# Minibinder edits against a clostridial HMA domain-containing protein

The target was an HMA domain-containing protein from Clostridia.

Target sequence: MSSEFRSWRVGGLDSNASRDHLQNSLQEMRSVNDVKVNISERAVSFSFNPEVVSENFIKHTINTLGYSVQENLTKE

Starting binder sequence: MSEAEVRRRFRRLERRLRRLRRRIERSGKSAELLGFDVESVLAEIERLLKRGVSAETVFDNFEIFLRHLEKFLARR

Co-folded model of the target and the binder:
């Protein structure tokens, strides 16, 4: 099974509550793992299986939580 | 899960997404959901099911997304 990693800058991460909200919500998703939210960097990172869930679907989920995906920080 | 159960769950999700589409249009929030498209979401569900992804996994992820979308549309 394949696994890809993403790290994104996210607008709206300005408190411990927002960090916990985003982290807990993404951790609910099947085949999304190792979710880390860094409030000082305003960033989220995670691993996912693109055969099961697309990167765009994860972005849309983040948008529905009230946050905005701004910059791709992932190093290839 | 049987094929009949999968078809029934898919039809329920389809109806719910189409109702949510109308709510998005009435709400004026479509810009905040950048790139969201009901038909693209339905096509993704079908694609994953045809690839043999577990129906439980597919539906769980999309139901998580729908819950957050409903909350987004009800807030603010």
């Amino acid at each position: 099974m394949s696994s890809e990693f993403r790290s994104w800058r996210v607008g709206g991460l300005d408190s411990n509550a927002s960090r916990d909200h985003l982290q807990n919500s993404l951790q609910e998703m099947r085949s999304v793992n190792d979710v880390k939210v860094n409030i000082s960097e305003r960033a989220v990172s995670f691993s996912f299986n693109p055969e099961v869930v697309s990167e765009n679907f994860i972005k849309h989920t983040i948008n529905t939580l009230g946050y905005s995906v701004q910059e791709n920080l992932t190093k290839e | 899960m049987s094929e009949a159960e999968v078809r029934r769950r898919f039809r329920r999700l389809e109806r719910r997404l189409r109702r949510l589409r109308r709510r998005i249009e009435r709400s004026g929030k479509s810009a905040e959901l950048l790139g969201f498209d009901v038909e693209s979401v339905l096509a993704e569900i079908e694609r994953l099911l045809k690839r043999g992804v577990s129906a439980e996994t597919v539906f769980d992820n999309f139901e998580i997304f729908l819950r957050h979308l409903e909350k987004f549309l009800a807030r603010r």

All structures and binding effects described here are computed predictions that only experiments could confirm.

## 1. Asn61Met and Ile64Tyr

The starting binder served as the first reference, and this candidate edited its third helix. Asn61 had hydrogen-bonded to the backbone of target Arg30 and touched Met29 and Phe57, while Ile64 had rested on target Glu28 and Met29.

The predicted effect was strongly negative, and the reference was kept. No reliable binding arrangement emerged. Methionine cannot replace the amide's hydrogen bond, and tyrosine adds bulk, so either edit could have been responsible.

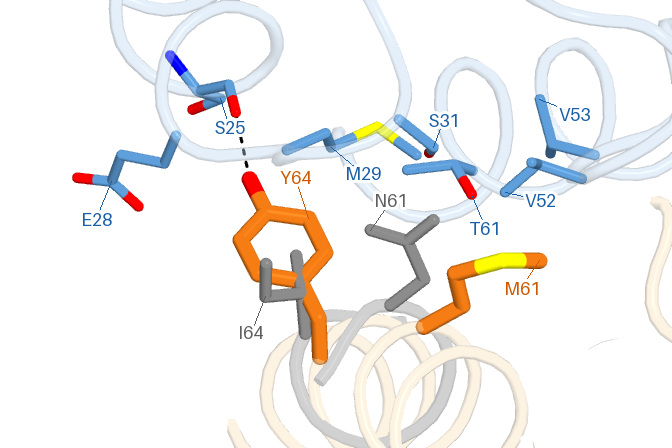
Asn61Met and Ile64Tyr near target Glu28, Met29 and Ser31, with old side chains in gray, new ones in orange and target residues in blue. Only one of the repeated predictions is pictured each time, with dashes for its possible hydrogen bonds; the description keeps to bonds found in a majority of the models.

## 2. Arg67Met

Binder Arg67, also on helix 3, had formed a salt bridge with target Glu28.

Its replacement ranked far worse and was dropped. Met67 only grazed Glu28, and binder Thr57 lost its hydrogen bond to target Arg30. Removing a positive charge beside an acidic residue may have contributed.

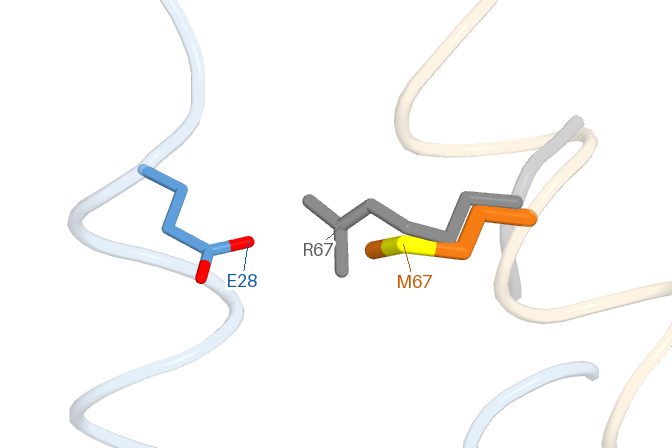
Arg67Met beside target Glu28.

## 3. Ile64Leu and Ala74Glu

On binder helix 3, Ile64 lay against target Glu28 and Met29, whereas Ala74 had no lasting contact.

The pair was computed to be favorable and became the reference. Leu64 kept the same partners and Glu74 stayed off the interface, so the contacts did not explain the gain. Binder Arg67 actually lost its salt bridge, suggesting that this bond alone did not account for candidate 2.

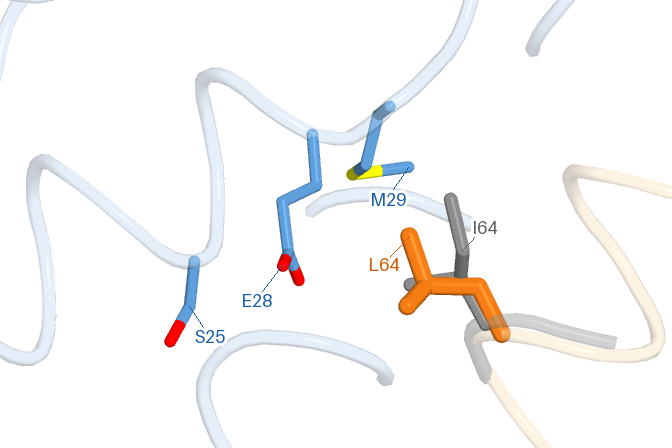
Ile64Leu with target Ser25, Glu28 and Met29.

## 4. Leu33Phe, Leu48Met, Leu69Ala and Arg75Met

Binder loop residues Leu33 and Arg75 had hydrogen-bonded to target Asn63 and Leu65, respectively, each bond involving backbone. Leu48 on helix 2 had touched target Val52, and Leu69 on helix 3 had touched target Thr64.

Predicted affinity was much lower, and the edits were discarded. The binder had no dependable placement, so the loss could not be traced to any one position.

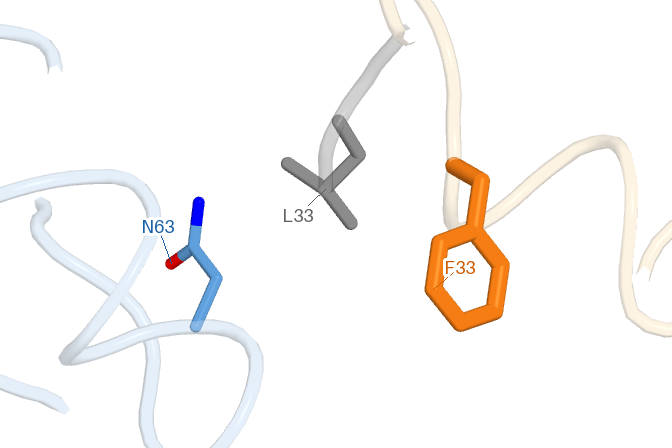
Leu33Phe near target Asn63, with the variant overlaid on the earlier design's pose.

## 5. Phe65Lys

The ring of binder Phe65 had extended from helix 3 across target Phe57, His60, Thr61 and Thr64.

This single edit had a large negative predicted effect and was rejected. Lys65 retained only the contact with Phe57. A flexible, charged chain was probably a poor substitute for a broad nonpolar ring on this face of the target helix.

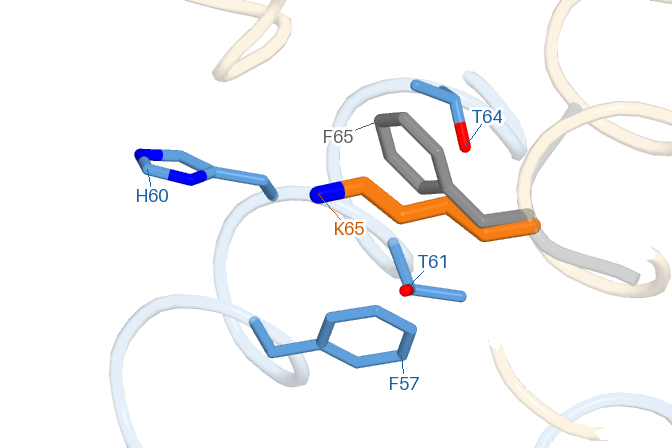
Phe65Lys with target Phe57, His60, Thr61 and Thr64.

## 6. Leu33Tyr and Leu64Glu

Binder Leu33 had met target Asn63 through packing and a backbone hydrogen bond, and Leu64 had covered target Glu28 and Met29.

The candidate ranked far worse, leaving the reference in place. Its binding arrangement was uncertain. A carboxylate could be repelled by Glu28 and would suit nonpolar Met29 poorly, but an aromatic residue at position 33 had also featured in candidate 4.

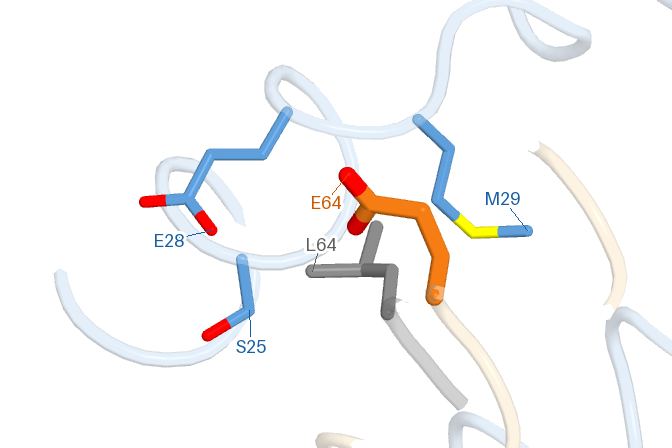
Leu64Glu near target Ser25, Glu28 and Met29.

## 7. Thr57Gln and Asn61Trp

On helix 3, binder Thr57 had leaned on target Arg30. Asn61 had bonded to that residue's backbone and touched target Phe57.

These edits were computed to be highly unfavorable and were not retained. Again, no trustworthy pose was found. As in candidate 1, a larger residue had replaced Asn61, hinting that the site needed a compact polar group, although neither candidate tested this alone.

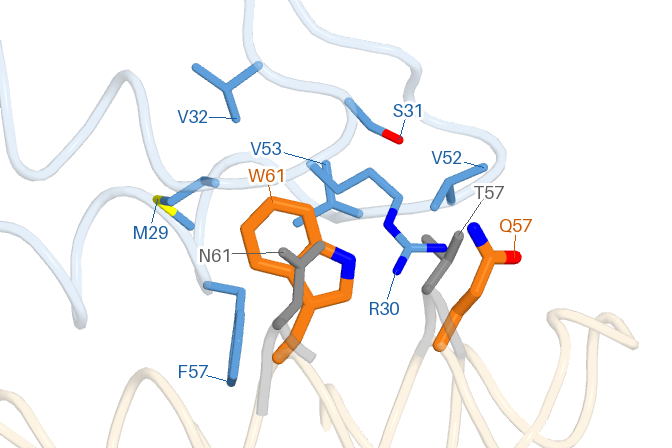
Asn61Trp and Thr57Gln near target Met29, Arg30, Val52 and Phe57.

## 8. Glu44Asp

Binder Glu44, on helix 2, had made no persistent contact with the target.

Shortening it gave higher predicted affinity and a new reference. Asp44 hydrogen-bonded to target Ser54, and binder Val41 and Leu48 gained contacts with target Phe57 and Val53, respectively. Some interactions disappeared, including the bond from binder Leu33 to target Asn63. Because the charge was unchanged, the shorter side chain probably let helix 2 settle more closely.

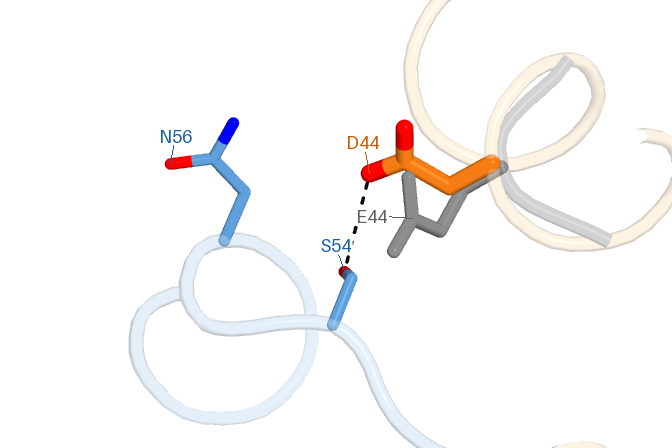
Glu44Asp near target Ser54 and Asn56, with the old binder overlaid on the new pose.

## 9. Asp44Asn and Thr57Leu

Binder Asp44 had bonded to target Ser54, while Thr57 had contacted target Arg30 and Val52.

The predicted effect was negative, so the reference stood. Leu57 kept both partners, but Asn44 disengaged, and binder Val41 and Leu48 lost packing contacts. Contacts that had vanished in candidate 8 returned. This reversal suggested position 44 as the likelier cause.

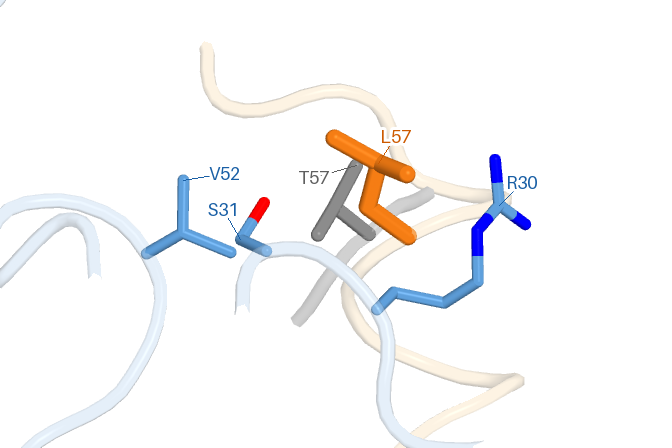
Thr57Leu with target Arg30, Ser31 and Val52.

## 10. Glu32Lys, Thr57Arg, Leu69Glu and Phe72Ile

Binder Glu32 occupied a loop without stable target contacts. On helix 3, Thr57 had touched target Arg30 and Val52, Leu69 had rested on target Thr64, and Phe72 had brushed that same threonine.

Predicted affinity was far lower, and the set was abandoned. The binder adopted a different pose, with Arg57 on target Thr64 and Glu69 bonded to target Ser54 and Asn56. Placing arginine next to target Arg30, or charge at a formerly nonpolar contact, may have disfavored the original arrangement.

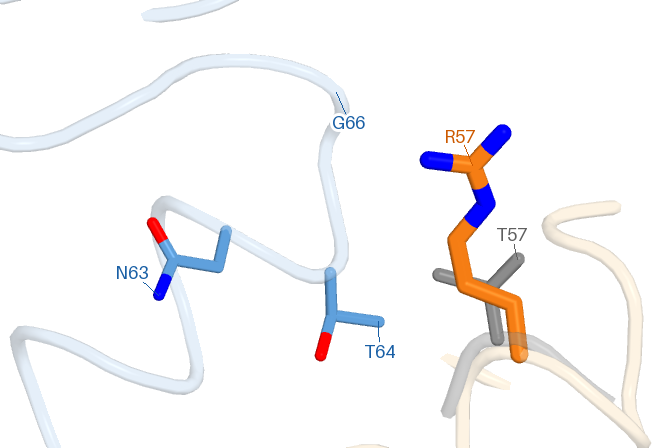
Thr57Arg near target Asn63, Thr64 and Gly66, with the old binder overlaid on the new pose.

## 11. Leu64Tyr and Phe65Met

Binder Leu64 had contacted target Glu28 and Met29, and neighboring Phe65 had spanned target Phe57, His60, Thr61 and Thr64.

The combination ranked much worse and was not adopted. Tyr64 added hydrogen bonds to target Glu28 and the Ser25 backbone, but Met65 no longer reached Thr64. Binder Asn61 exchanged its bond to the target Arg30 backbone for one to Ser31. The new bonds apparently did not offset the disturbance along helix 3.

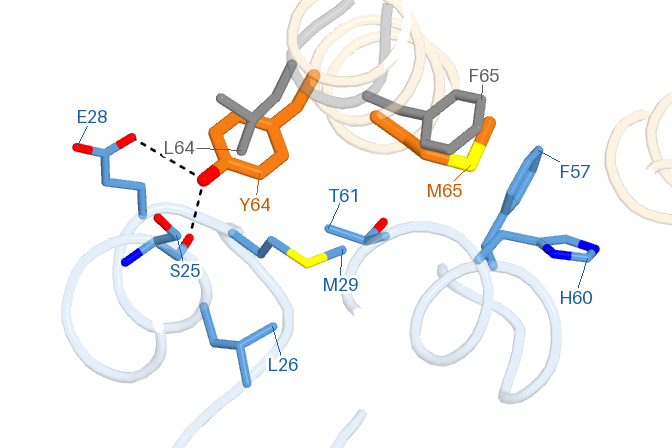
Phe65Met and Leu64Tyr with target Ser25, Glu28, Met29, Phe57, His60 and Thr61.

## 12. Leu48Pro and Thr57Leu

Binder Leu48 had lain against the target loop at Glu51, Val52 and Val53. Thr57 had touched target Arg30 and Val52.

The predicted effect was positive, and both edits entered the reference. Pro48 made only light contact, Leu57 kept its partners, and binder Ile45 reached target Phe57. Leucine may suit Val52 and the aliphatic stem of Arg30, while a smaller residue 48 may allow closer approach, but neither edit was isolated.

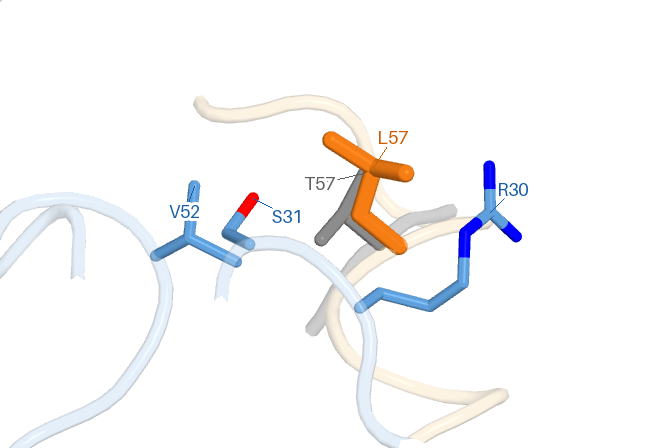
Thr57Leu beside target Arg30, Ser31 and Val52.

## 13. Phe36Thr and His68Ile

Binder loop residue Phe36 had no sustained contact, and His68 on helix 3 had touched target Leu65.

Predicted affinity was essentially unchanged, and the reference was retained. Ile68 contacted target Thr64 as well as Leu65, Thr36 skimmed the target, and binder Ser40 bonded to target His60. These additions brought no net benefit, for reasons the contacts did not reveal.

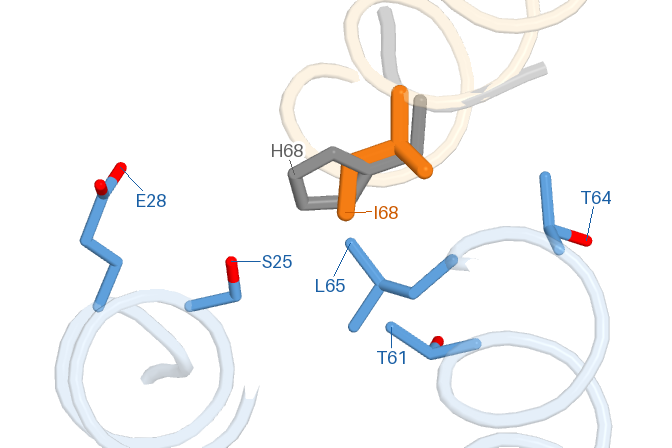
His68Ile with target Thr61, Thr64 and Leu65.

## 14. Leu34Pro, Val53Ala, Ser54Asp and His68Ile

In the binder's loops, Leu34 had made a backbone hydrogen bond to target Asn63, Val53 had touched target Glu51 and Val52, and Ser54 had lacked a regular partner. His68 had rested on target Leu65.

This candidate ranked better and became the reference. Pro34 and Asp54 made no steady contacts, Ala53 barely reached the target, and Ile68 again covered Thr64 and Leu65. Binder Ser40 gained hydrogen bonds to target Asn56 and His60, and Asp44 gained one to Asn56, although binder Phe65 lost target Thr64. The loop edits may have helped seat helix 2, but their individual contributions were unresolved.

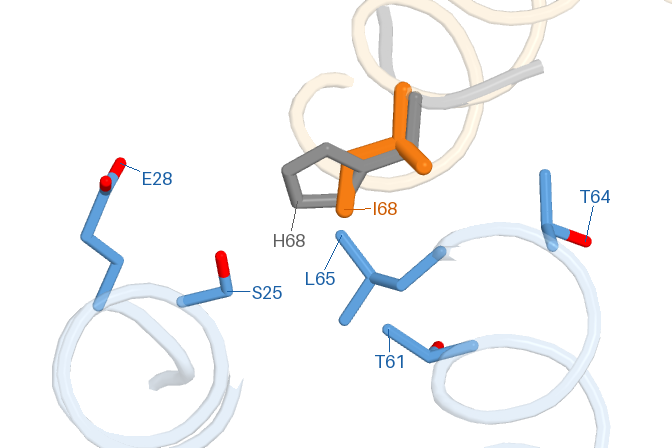
His68Ile near target Glu28, Thr61, Thr64 and Leu65.

## 15. Val41Asn and Leu64Phe

Binder Val41, on helix 2, had nestled against target Phe57 and His60. Leu64 had contacted target Glu28 and Met29.

The edits were computed to be unfavorable and were set aside. Phe64 additionally reached target Ser25 and Thr61, but Asn41 only brushed its partners. The hydrogen bonds gained in candidate 14 disappeared, so wider contact at position 64 apparently did not compensate for a loosened helix 2.

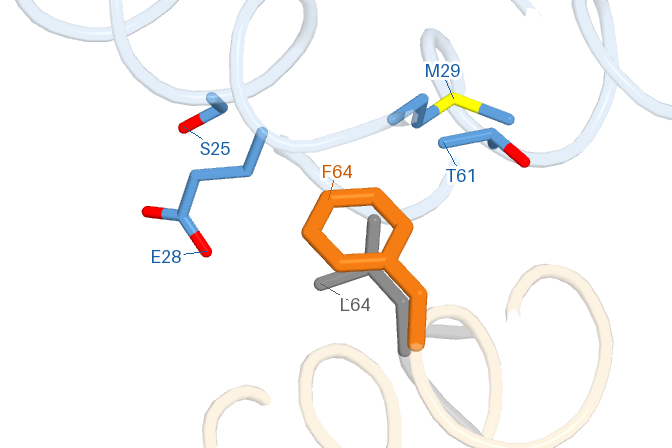
Leu64Phe with target Ser25, Glu28, Met29 and Thr61.

## 16. Asp44Ser

Binder Asp44 had hydrogen-bonded to target Ser54 and Asn56 and touched target Phe57.

The predicted effect was neutral, and aspartate stayed in the reference. Ser44 preserved the Asn56 bond and the Phe57 contact. A short hydrogen-bonding side chain therefore seemed able to serve here without a negative charge.

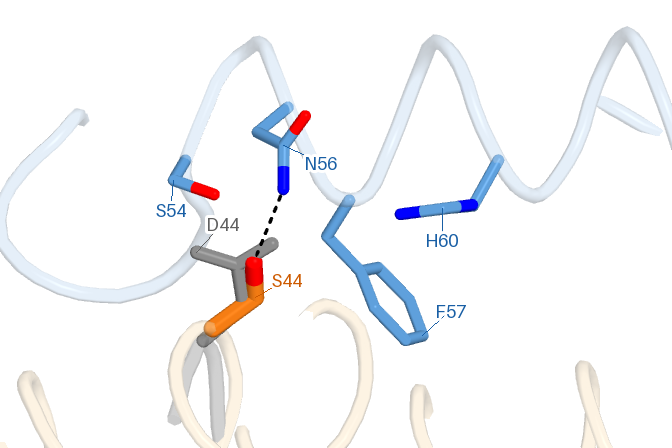
Asp44Ser with target Ser54, Asn56, Phe57 and His60.

## 17. Asp44Lys and Ile68Val

Binder Asp44 had bonded to target Ser54 and Asn56, and Ile68 had covered target Thr64 and Leu65.

Predicted affinity was lower, and neither edit was kept. Val68 held the same contacts. Lys44 touched target Asn56, Phe57 and His60 without hydrogen bonding, while binder Ser40 lost its bonds and Val41 lost target Phe57. The long lysine plausibly displaced helix 2, though the valine could also have contributed.

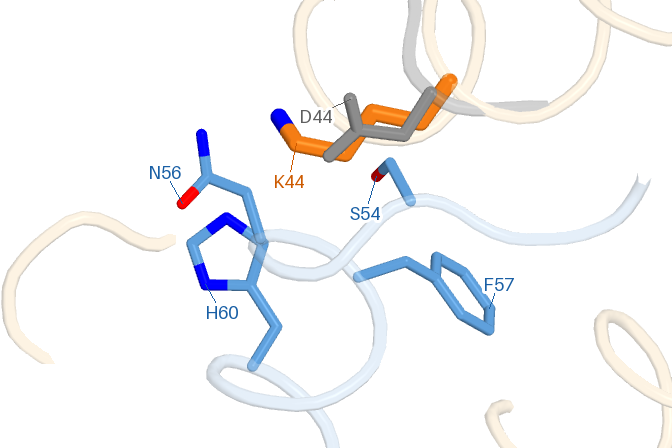
Asp44Lys with target Ser54, Asn56, Phe57 and His60.

## 18. Phe62Tyr

Binder Phe62, on helix 3, had only lightly touched target Phe57.

The tyrosine variant ranked worse and was dropped. Its own contact remained marginal, but binder Ser40 lost its bond to target His60. The added hydroxyl may have disturbed local packing, although the contacts offered little explanation.

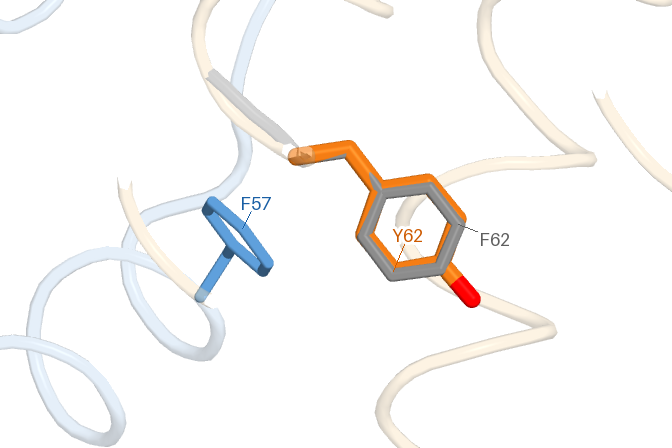
Phe62Tyr beside target Phe57.

## 19. Arg9Lys and Leu73Ile

Neither binder Arg9 on helix 1 nor Leu73 on helix 3 had consistently contacted the target.

The candidate ranked about level with the reference, which was kept. Both replacements also stayed off the interface, as might be expected for conservative edits there.

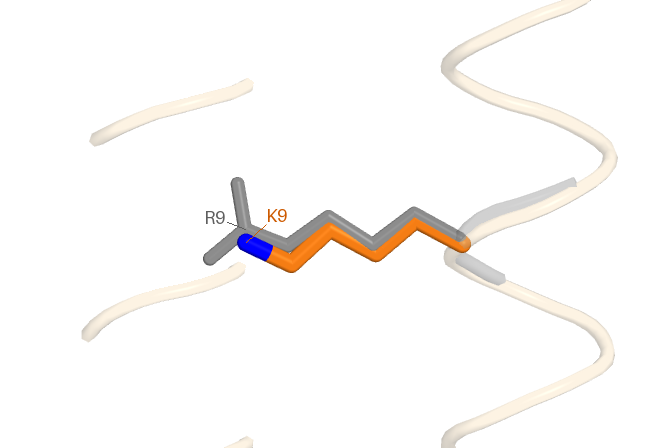
Arg9Lys, with no target residue close enough to be drawn.

## Final design and target preferences

Candidate 14 was the best overall, ranking far better than the starting binder with a confidently predicted interface. It carried Leu34Pro, Glu44Asp, Leu48Pro, Val53Ala, Ser54Asp, Thr57Leu, Ile64Leu, His68Ile and Ala74Glu.

Final binder sequence: MSEAEVRRRFRRLERRLRRLRRRIERSGKSAELPGFDVESVLADIERPLKRGADAELVFDNFELFLRILEKFLERR

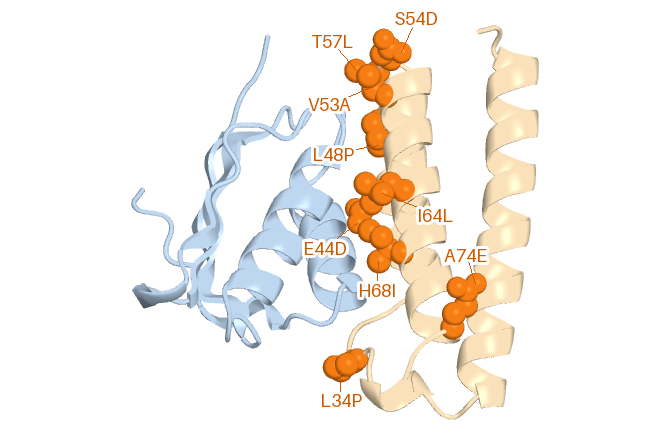
The final complex, with the target in pale blue, the binder in pale orange and side chains that differ from the start as orange spheres.

The predictions favored nonpolar coverage of the target helix from Phe57 to Leu65. Aromatic binder Phe65 was central, flanked by aliphatic Val41, Ile45, Ile68 and Leu69. Nearby, they favored short polar residues: binder Ser40 bonded to target Asn56 and His60, and either aspartate or serine at position 44 bonded to Asn56.

Around target Glu28 to Arg30, the preferred binder offered medium-sized aliphatic residues at positions 57 and 64, a compact amide at 61 for the Arg30 backbone, and a salt bridge to Arg30 from Asp60, which was never edited. Binder Pro48 and Leu57 met target Val52.

Single edits argued against lysine at binder position 65, methionine at 67, tyrosine at 62 and the longer glutamate at 44. Combined edits suggested, less certainly, avoiding bulk at 61, aromatic or acidic residues at 64, and asparagine or lysine at 44. The predictions did not reward extra contacts that came at the cost of existing hydrogen bonds on helices 2 and 3.